The target was RsfS, a ribosomal silencing factor from Bacillota. Proteins of this family bind the large ribosomal subunit and hinder its joining with the small one.

Target sequence: MSFELAKRIATILDDKKAQGIEVIDISGISQLADYFIICSGTSSTHVKALADEVEFQIGGKDCETGFHKEGYGSATWVLLDYRDVIVHIFFGETRDFYNLEHLWTDGKKIDWKNH

Starting design, a minibinder of 93 residues: RKISKKNLKKLREFLRKMLKNLYTFFKAENDAKVKLMSEEDEDELFNMIVDPDYTTDDIIDFMEEKFGIELDEEGRSELRAMIRLMFLLAGRR

The two are predicted to dock like this:
């Protein structure tokens, strides 16, 4: 179930001190994905470390994952696409400027820690 | 496939924000050659994003041409993150 994946990813990010973690249920809006996870790192180095840890713990141990990773080099906005769960890791003002949380206003914020 | 009018409006709003931000960024790095996209170019780009026959690379190639820039793979990857978000709003991958 994709929620279990989303919770596991959010827990990894929280353990690595990601800021402002939001899990948003977008399954009612998109037929292509169930959850967004949105968070921030405190530096581009922190963003890379967050992405690395998620990929290390979640990424396929085989070479055929269907996974996409974009934006890692500059680490201002890193996308990790696990198909049902899409992870967005930001550094700096880019998160507020694009305001992804409001872009999907029909999405439902999830209290992921209490599940 | 089943793209709501609300999602298409959000897509258009996001696209305009992205293009403005990119123009400002590219202008600061290379003032002499960077161009602002016309409304016609923006409309064409929007249509490419909603059309599943166009790849992320096709869209980036169009953007490079219209901004008058050349991106390395790191820069192209940054754009792919933004484009893939827009694909989800458009109901495609």

The site on the target spanned a sheet face bearing His68, Glu70, Trp77, Leu79 and Asp81, and a helical region bearing Phe97, Tyr98, Leu100, Leu103 and Trp104. Loops contributed Leu32, Gly71 to Ser74, Arg83 and Asp106. The binder met this surface with its first and fourth helices and its terminal residue, Arg93.

All effects on binding described here, like the structures behind them, were computed rather than measured. In each trial, a script made substitutions in the working design, the best sequence found up to that point, and the variant was compared with it.

## Trial 1: R84S

The substitution R84S left predicted affinity essentially unchanged and was not kept. In the binder's fourth helix, Arg84 had rested against target His68 and formed a salt bridge with target Glu70. Serine only grazed target Leu79, and the bridge from binder Arg80 to Glu70 disappeared too. These ion pairs apparently contributed little net benefit, as is common when water competes for charged groups.

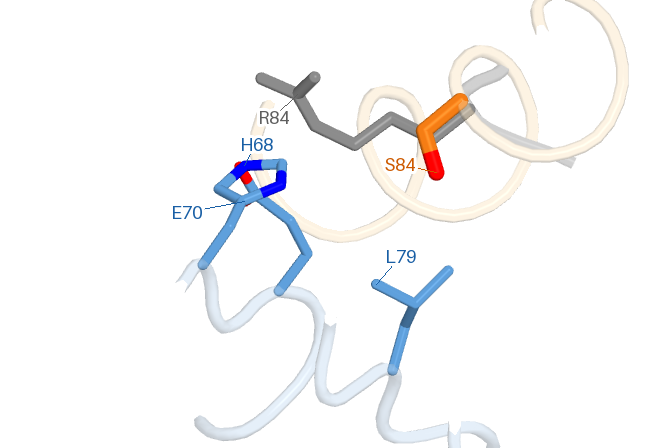
R84S is shown with the old side chain in gray, the new one in orange, and target His68, Glu70 and Leu79 in blue. In every panel, a dashed line is a polar contact in that particular model; only those that persist from model to model count as bonds in the text.

## Trial 2: L89D

With L89D, the variant ranked far lower. Leu89, in the binder's fourth helix, had lain against target Trp104, whereas the aspartate variant could not be placed reliably on the target. The likely cause was the cost of stripping water from a carboxylate beside a hydrophobic surface.

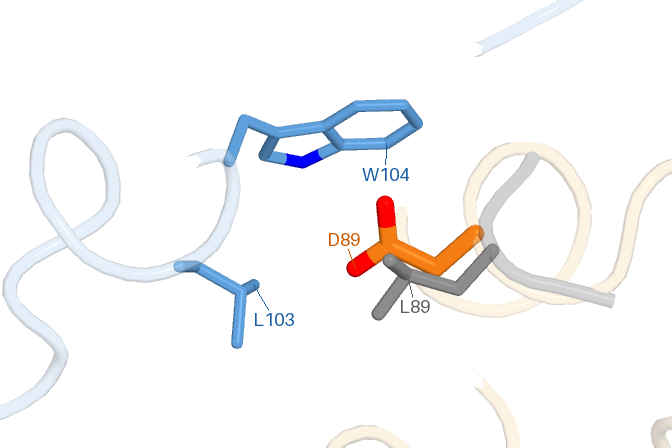
L89D is shown near target Leu103 and Trp104, with the variant superimposed on the earlier design's pose.

## Trial 3: N7S/M82E/R93L

The combination N7S/M82E/R93L strongly underperformed in silico and gave no dependable complex. Binder Asn7 had only brushed target Ile29, but binder Met82 had packed against target Trp77. Binder Arg93 had formed a salt bridge with target Asp81 and hydrogen bonds to the target backbone at Leu32 and Arg83. Either a new charge beside the tryptophan or the loss of the arginine's polar bonds could have been responsible.

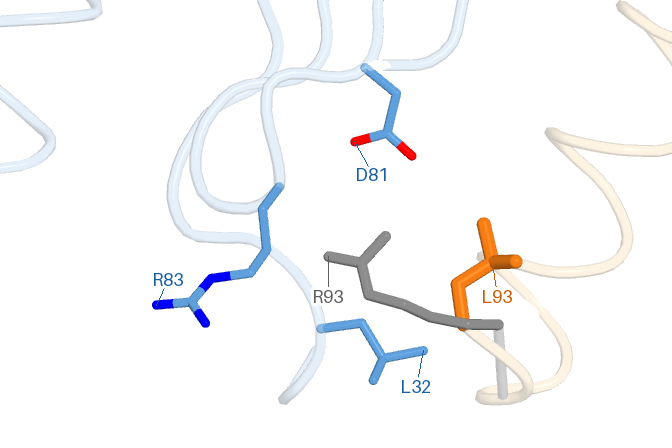
R93L is shown with target Leu32, Asp81 and Arg83.

## Trial 4: L89V/R93Y

Predicted affinity decreased sharply with L89V/R93Y, and the binding geometry became uncertain. Valine shortened the binder side chain facing target Trp104, while tyrosine could not reproduce the terminal arginine's charge pairing with target Asp81. The trial did not separate these two possible costs.

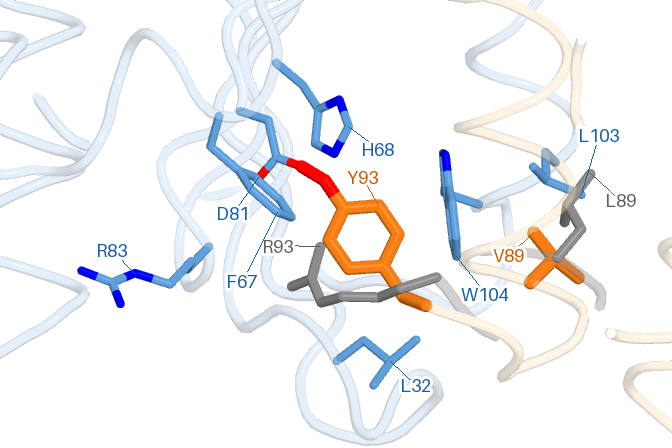
L89V/R93Y is shown among target residues including Leu32, Asp81, Arg83 and Trp104.

## Trial 5: N7L/S77R/E78H

The N7L/S77R/E78H variant was much less likely to bind, by the model, which found no reliable placement for it. In the binder's fourth helix, Ser77 had hydrogen-bonded to target Glu70 and the Gly71 backbone, and Glu78 to target Ser74. Arginine and histidine may have disrupted this close polar fit, although an effect of leucine at binder position 7 could not be excluded.

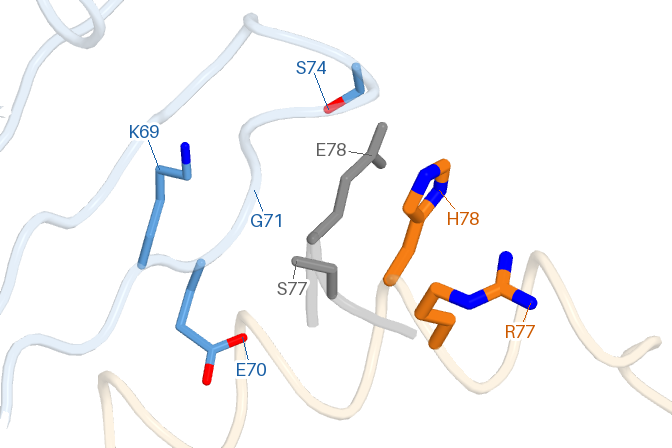
S77R/E78H is shown beside target Lys69, Glu70, Gly71 and Ser74.

## Trial 6: M18F/R80N/L88W

The substitutions M18F/R80N/L88W ranked far below the working design and yielded no trustworthy bound structure. Binder Leu88 had nestled against target Leu32, Phe36 and Trp104, where tryptophan may have been too bulky. The variant also lacked the arginine at position 80 that had paired with target Glu70, and put a ring at position 18 near target Tyr98, so the cause remained open.

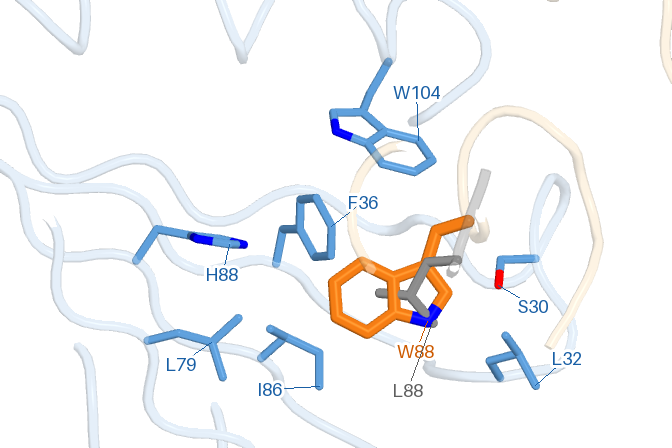
L88W is shown among target residues including Leu32, Phe36, Ile86 and Trp104.

## Trial 7: F14V/R84T

The pair F14V/R84T performed about as well as the working design in silico and was not adopted. Phe14, in the binder's first helix, had contacted target Trp77, Tyr98 and Leu103. The binder now shifted, bringing Val14 against target Trp104 and Thr84 against target Glu70 and Leu79. Salt bridges from binder positions 6 and 84 were lost, while binder Lys6 and Asn7 gained hydrogen bonds to the target backbone at Gly28 and Gln31. The gains and losses seem to have balanced.

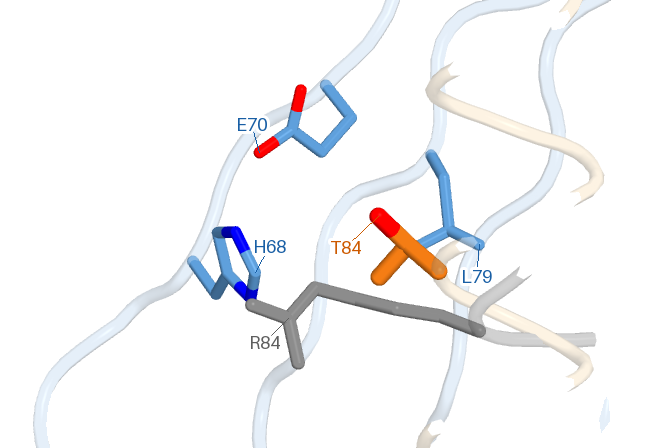
R84T is shown with target His68, Glu70 and Leu79.

## Trial 8: A81S/L88M/R93L

The substitutions A81S/L88M/R93L brought a large decrease in predicted affinity, and no complex could be modelled with confidence. Serine added polarity at binder position 81, near target Trp77 and Leu79, and methionine put a more flexible chain opposite target Leu32 and Phe36. The terminal arginine was again missing, which suggested, without proving, that its polar bonds mattered.

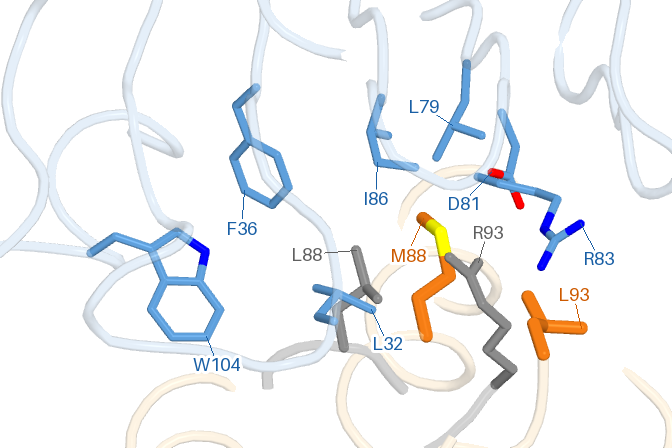
L88M/R93L is shown among target residues including Leu32, Phe36, Asp81 and Arg83.

## Trial 9: S77T

The single substitution S77T underperformed in silico. Threonine lost the hydrogen bonds that binder Ser77 had made to target Glu70 and Gly71, and retained only marginal contact with them. Elsewhere, binder Phe14 left target Trp77 and Tyr98, while binder Leu22 and Phe25 reached target Phe97. Threonine has a hydroxyl just as serine does, so its branching near the backbone was the probable obstacle at this loop.

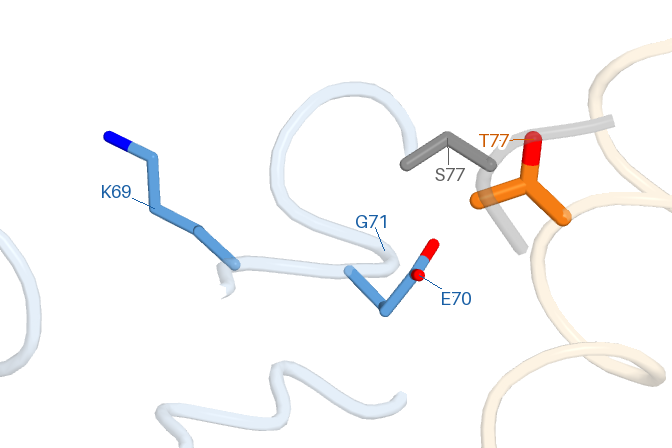
S77T is shown beside target Lys69, Glu70 and Gly71.

## Trial 10: K10H/L85Y/R92Y

The K10H/L85Y/R92Y variant ranked about level, so the starting sequence remained the working design. Binder Tyr85 preserved leucine's contacts with target Phe36, Trp77 and Leu100, reached target His88 and hydrogen-bonded to target Trp104. Binder His10 maintained a bond to the backbone of target Leu103, and binder Tyr92 found no stable partner. The added contacts may have been offset by losses, including those between binder Glu74 and target Gly73 and Ser74.

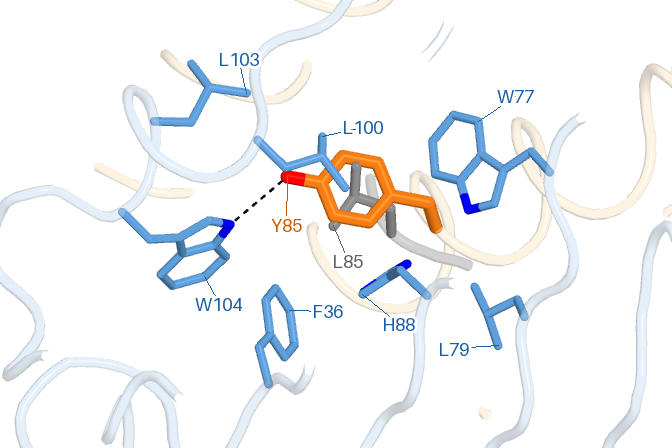
L85Y is shown among target residues including Phe36, Trp77, His88 and Trp104.

## Trial 11: M82F

With M82F, predicted affinity increased, and the variant became the working design. Methionine in the binder's fourth helix had packed against target Trp77, whereas phenylalanine engaged both Trp77 and Tyr98. A rigid ring plausibly suited this aromatic patch better than a flexible chain. The binder's first helix also changed partners: Lys10 and Leu11 met target Trp104, Phe14 left target Trp77 and Tyr98, and Lys6 lost its salt bridge to target Asp106.

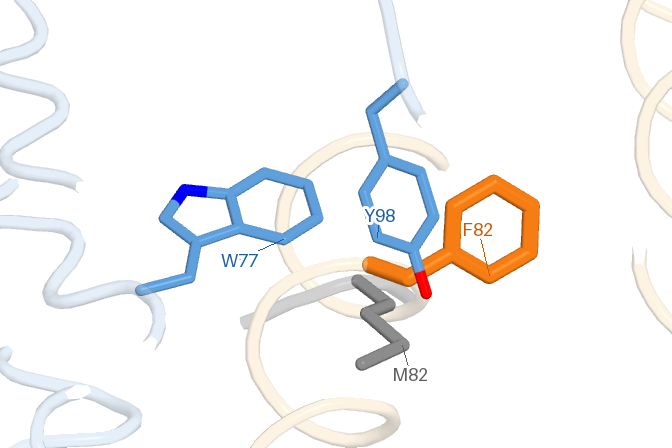
M82F is shown with target Trp77 and Tyr98.

## Trial 12: F14W/M18N/L85A

The combination F14W/M18N/L85A outperformed the working design in silico and was carried forward. Binder Phe14 had been left packing only against target Leu103. Tryptophan covered target Tyr98, Leu100 and Leu103 and hydrogen-bonded to the backbone of Tyr98 and Asn99. Binder Asn18 gave up methionine's contact with target Phe97 but also bonded to the Tyr98 backbone, while binder Ala85 kept target Trp77 and lost Phe36 and Leu100.

Tryptophan and asparagine both supply hydrogen-bond donors that the old side chains lacked, which may explain the gain, although no substitution was tested alone.

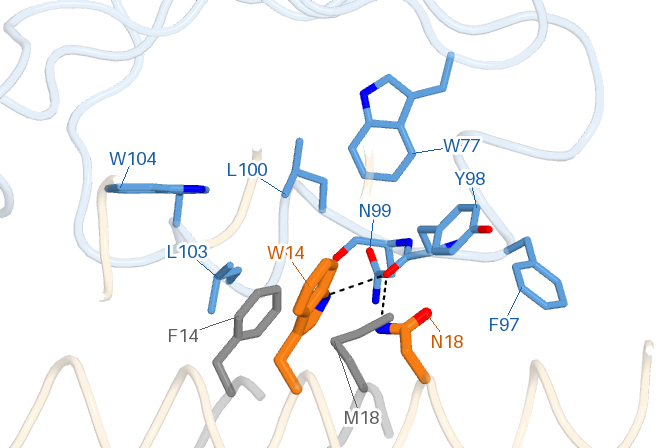
F14W/M18N is shown among target residues including Tyr98, Asn99, Leu100 and Leu103.

## Trial 13: E74I

With E74I, the design was about as likely to bind, by the model, and the substitution was set aside. Binder Glu74 had by now only skimmed target Ser74, and isoleucine packed against it. Extra hydrophobic contact with this small polar loop residue appeared to offer little.

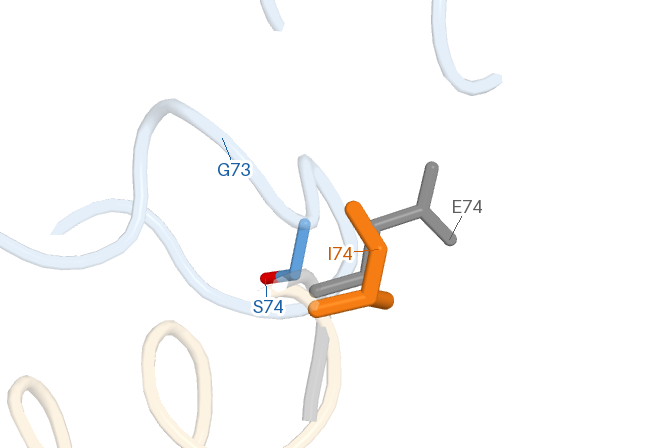
E74I is shown beside target Gly73 and Ser74.

## Trial 14: S77D/R84Y

The S77D/R84Y variant ranked higher and replaced the working design. Binder Ser77 had at this stage bonded to the backbone of target Ser74, and aspartate bonded to that of Gly73 as well, despite lying near the like charge of target Glu70. Binder Tyr84 surrendered arginine's salt bridge but still lay across target His68, Glu70 and Leu79, and it added a hydrogen bond to target Asp81. A carboxylate suits backbone amides in a loop, and tyrosine combines a flat surface with a polar tip, so either or both could have helped.

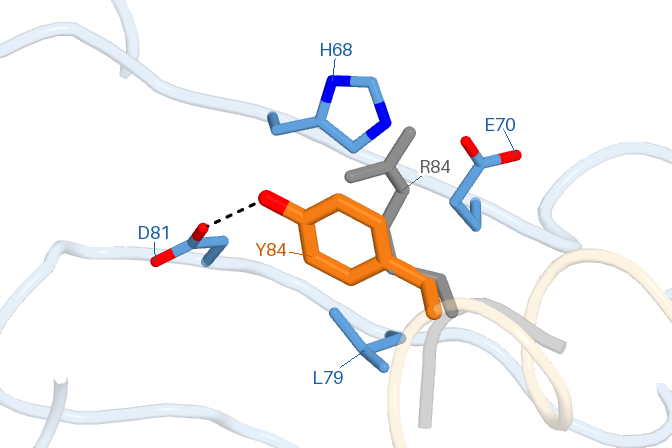
R84Y is shown with target His68, Glu70, Leu79 and Asp81.

## Trial 15: K2N/W14I/R93L

The substitutions K2N/W14I/R93L greatly decreased predicted affinity. Of tryptophan's contacts, binder Ile14 retained only target Leu103, and neither it nor binder Asn18 bonded to the backbone of target Tyr98. Binder Leu93 lost the links to target Asp81 and Arg83, while position 2 stayed at the fringe of target Gln31. Because valine at position 14 had been tolerated earlier, albeit in another background, the missing arginine was a plausible major contributor.

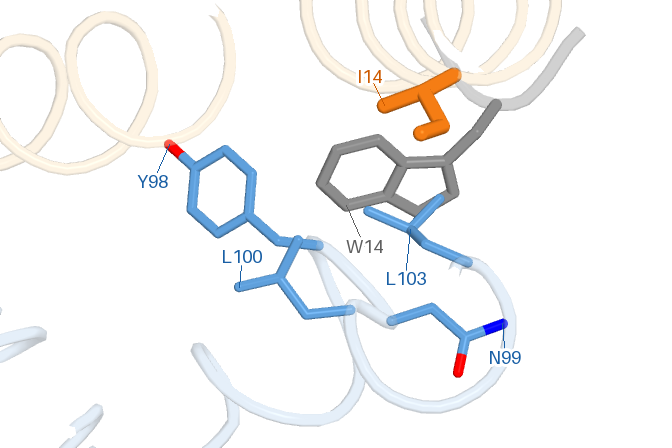
W14I is shown with target Tyr98, Asn99, Leu100 and Leu103.

## Trial 16: K2L/A85G

The K2L/A85G variant was less likely to bind, by the model, and was discarded. Binder position 2 lost only a faint contact with target Gln31, whereas glycine removed the methyl group that binder Ala85 had placed against target Trp77. Glycine also tends to destabilize helices, making it the likelier cause.

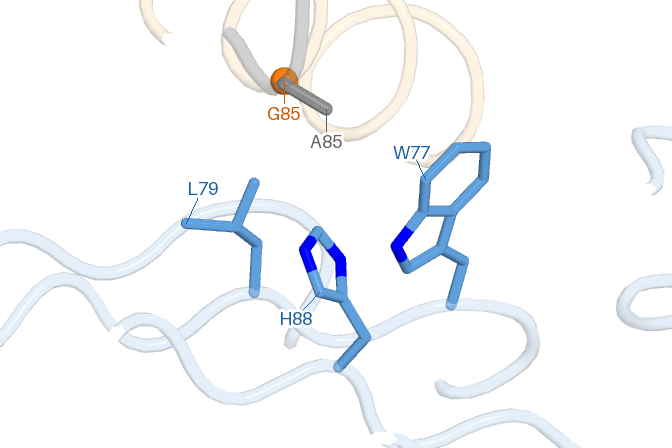
A85G is shown with target Trp77, Leu79 and His88.

## Trial 17: N7M/K10Q/L89A

The combination N7M/K10Q/L89A increased predicted affinity, and all three substitutions were retained. Binder Asn7 had contacted target Gly28 and Ile29, but methionine lay against target Leu103 and Trp104. Binder Gln10 hydrogen-bonded to target Asp106, which lysine had scarcely reached. Binder Ala89 stayed on target Trp104 and exchanged Phe36 for Leu103. The smaller alanine may have made room for methionine on the same hydrophobic patch, though their separate effects were unknown.

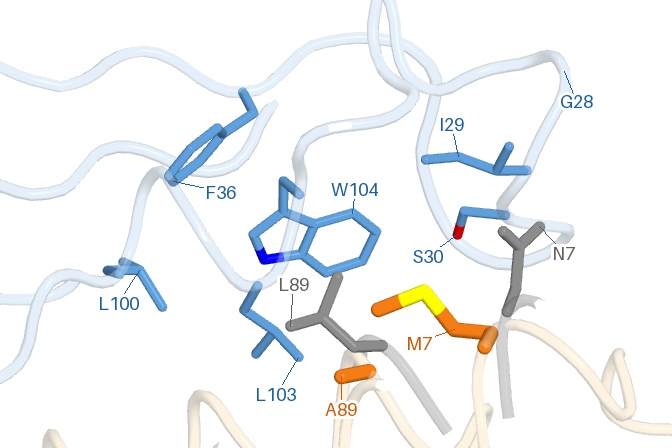
N7M/L89A is shown among target residues including Gly28, Ile29, Phe36, Leu103 and Trp104.

## The final design and the preferences of the site

The variant from trial 17 was the best overall. It carried N7M/K10Q/F14W/M18N/S77D/M82F/R84Y/L85A/L89A, ranked far higher than the starting design and had a confidently predicted interface.

Final sequence: RKISKKMLKQLREWLRKNLKNLYTFFKAENDAKVKLMSEEDEDELFNMIVDPDYTTDDIIDFMEEKFGIELDEEGRDELRAFIYAMFLAAGRR

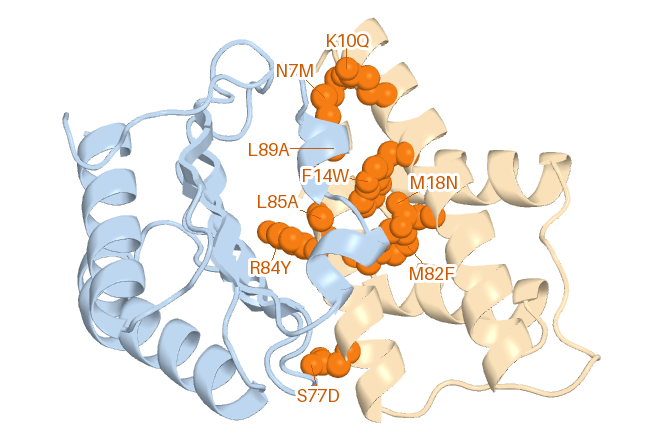
The final complex is shown with the target in pale blue, the binder in pale orange and the side chains that differ from the start as orange spheres.

The predictions favored a binder that covered the target's hydrophobic surface from Trp77 and Tyr98 to Leu103 and Trp104. This meant aromatic side chains at binder positions 14 and 82, methionine at 7, and small nonpolar residues at 85 and 89. Only Phe82 was shown to help on its own, and the others succeeded in groups.

Around that core, the predictions favored hydrogen bonds, many to the target backbone: from binder Trp14 and Asn18 to target Tyr98, and from binder Asp77 to target Gly73 and Ser74. Binder Gln10 engaged target Asp106, and binder Tyr84 and Arg93 converged on target Asp81, whereas salt bridges to target Glu70 appeared dispensable.

The clearest binder residues to avoid were aspartate at 89 and threonine at 77. Evidence from combined substitutions also weighed against glutamate at 82, glycine at 85 and replacement of Leu88. Every variant lacking Arg93 ranked far lower, so although its loss was never tested alone, the predictions favored keeping it.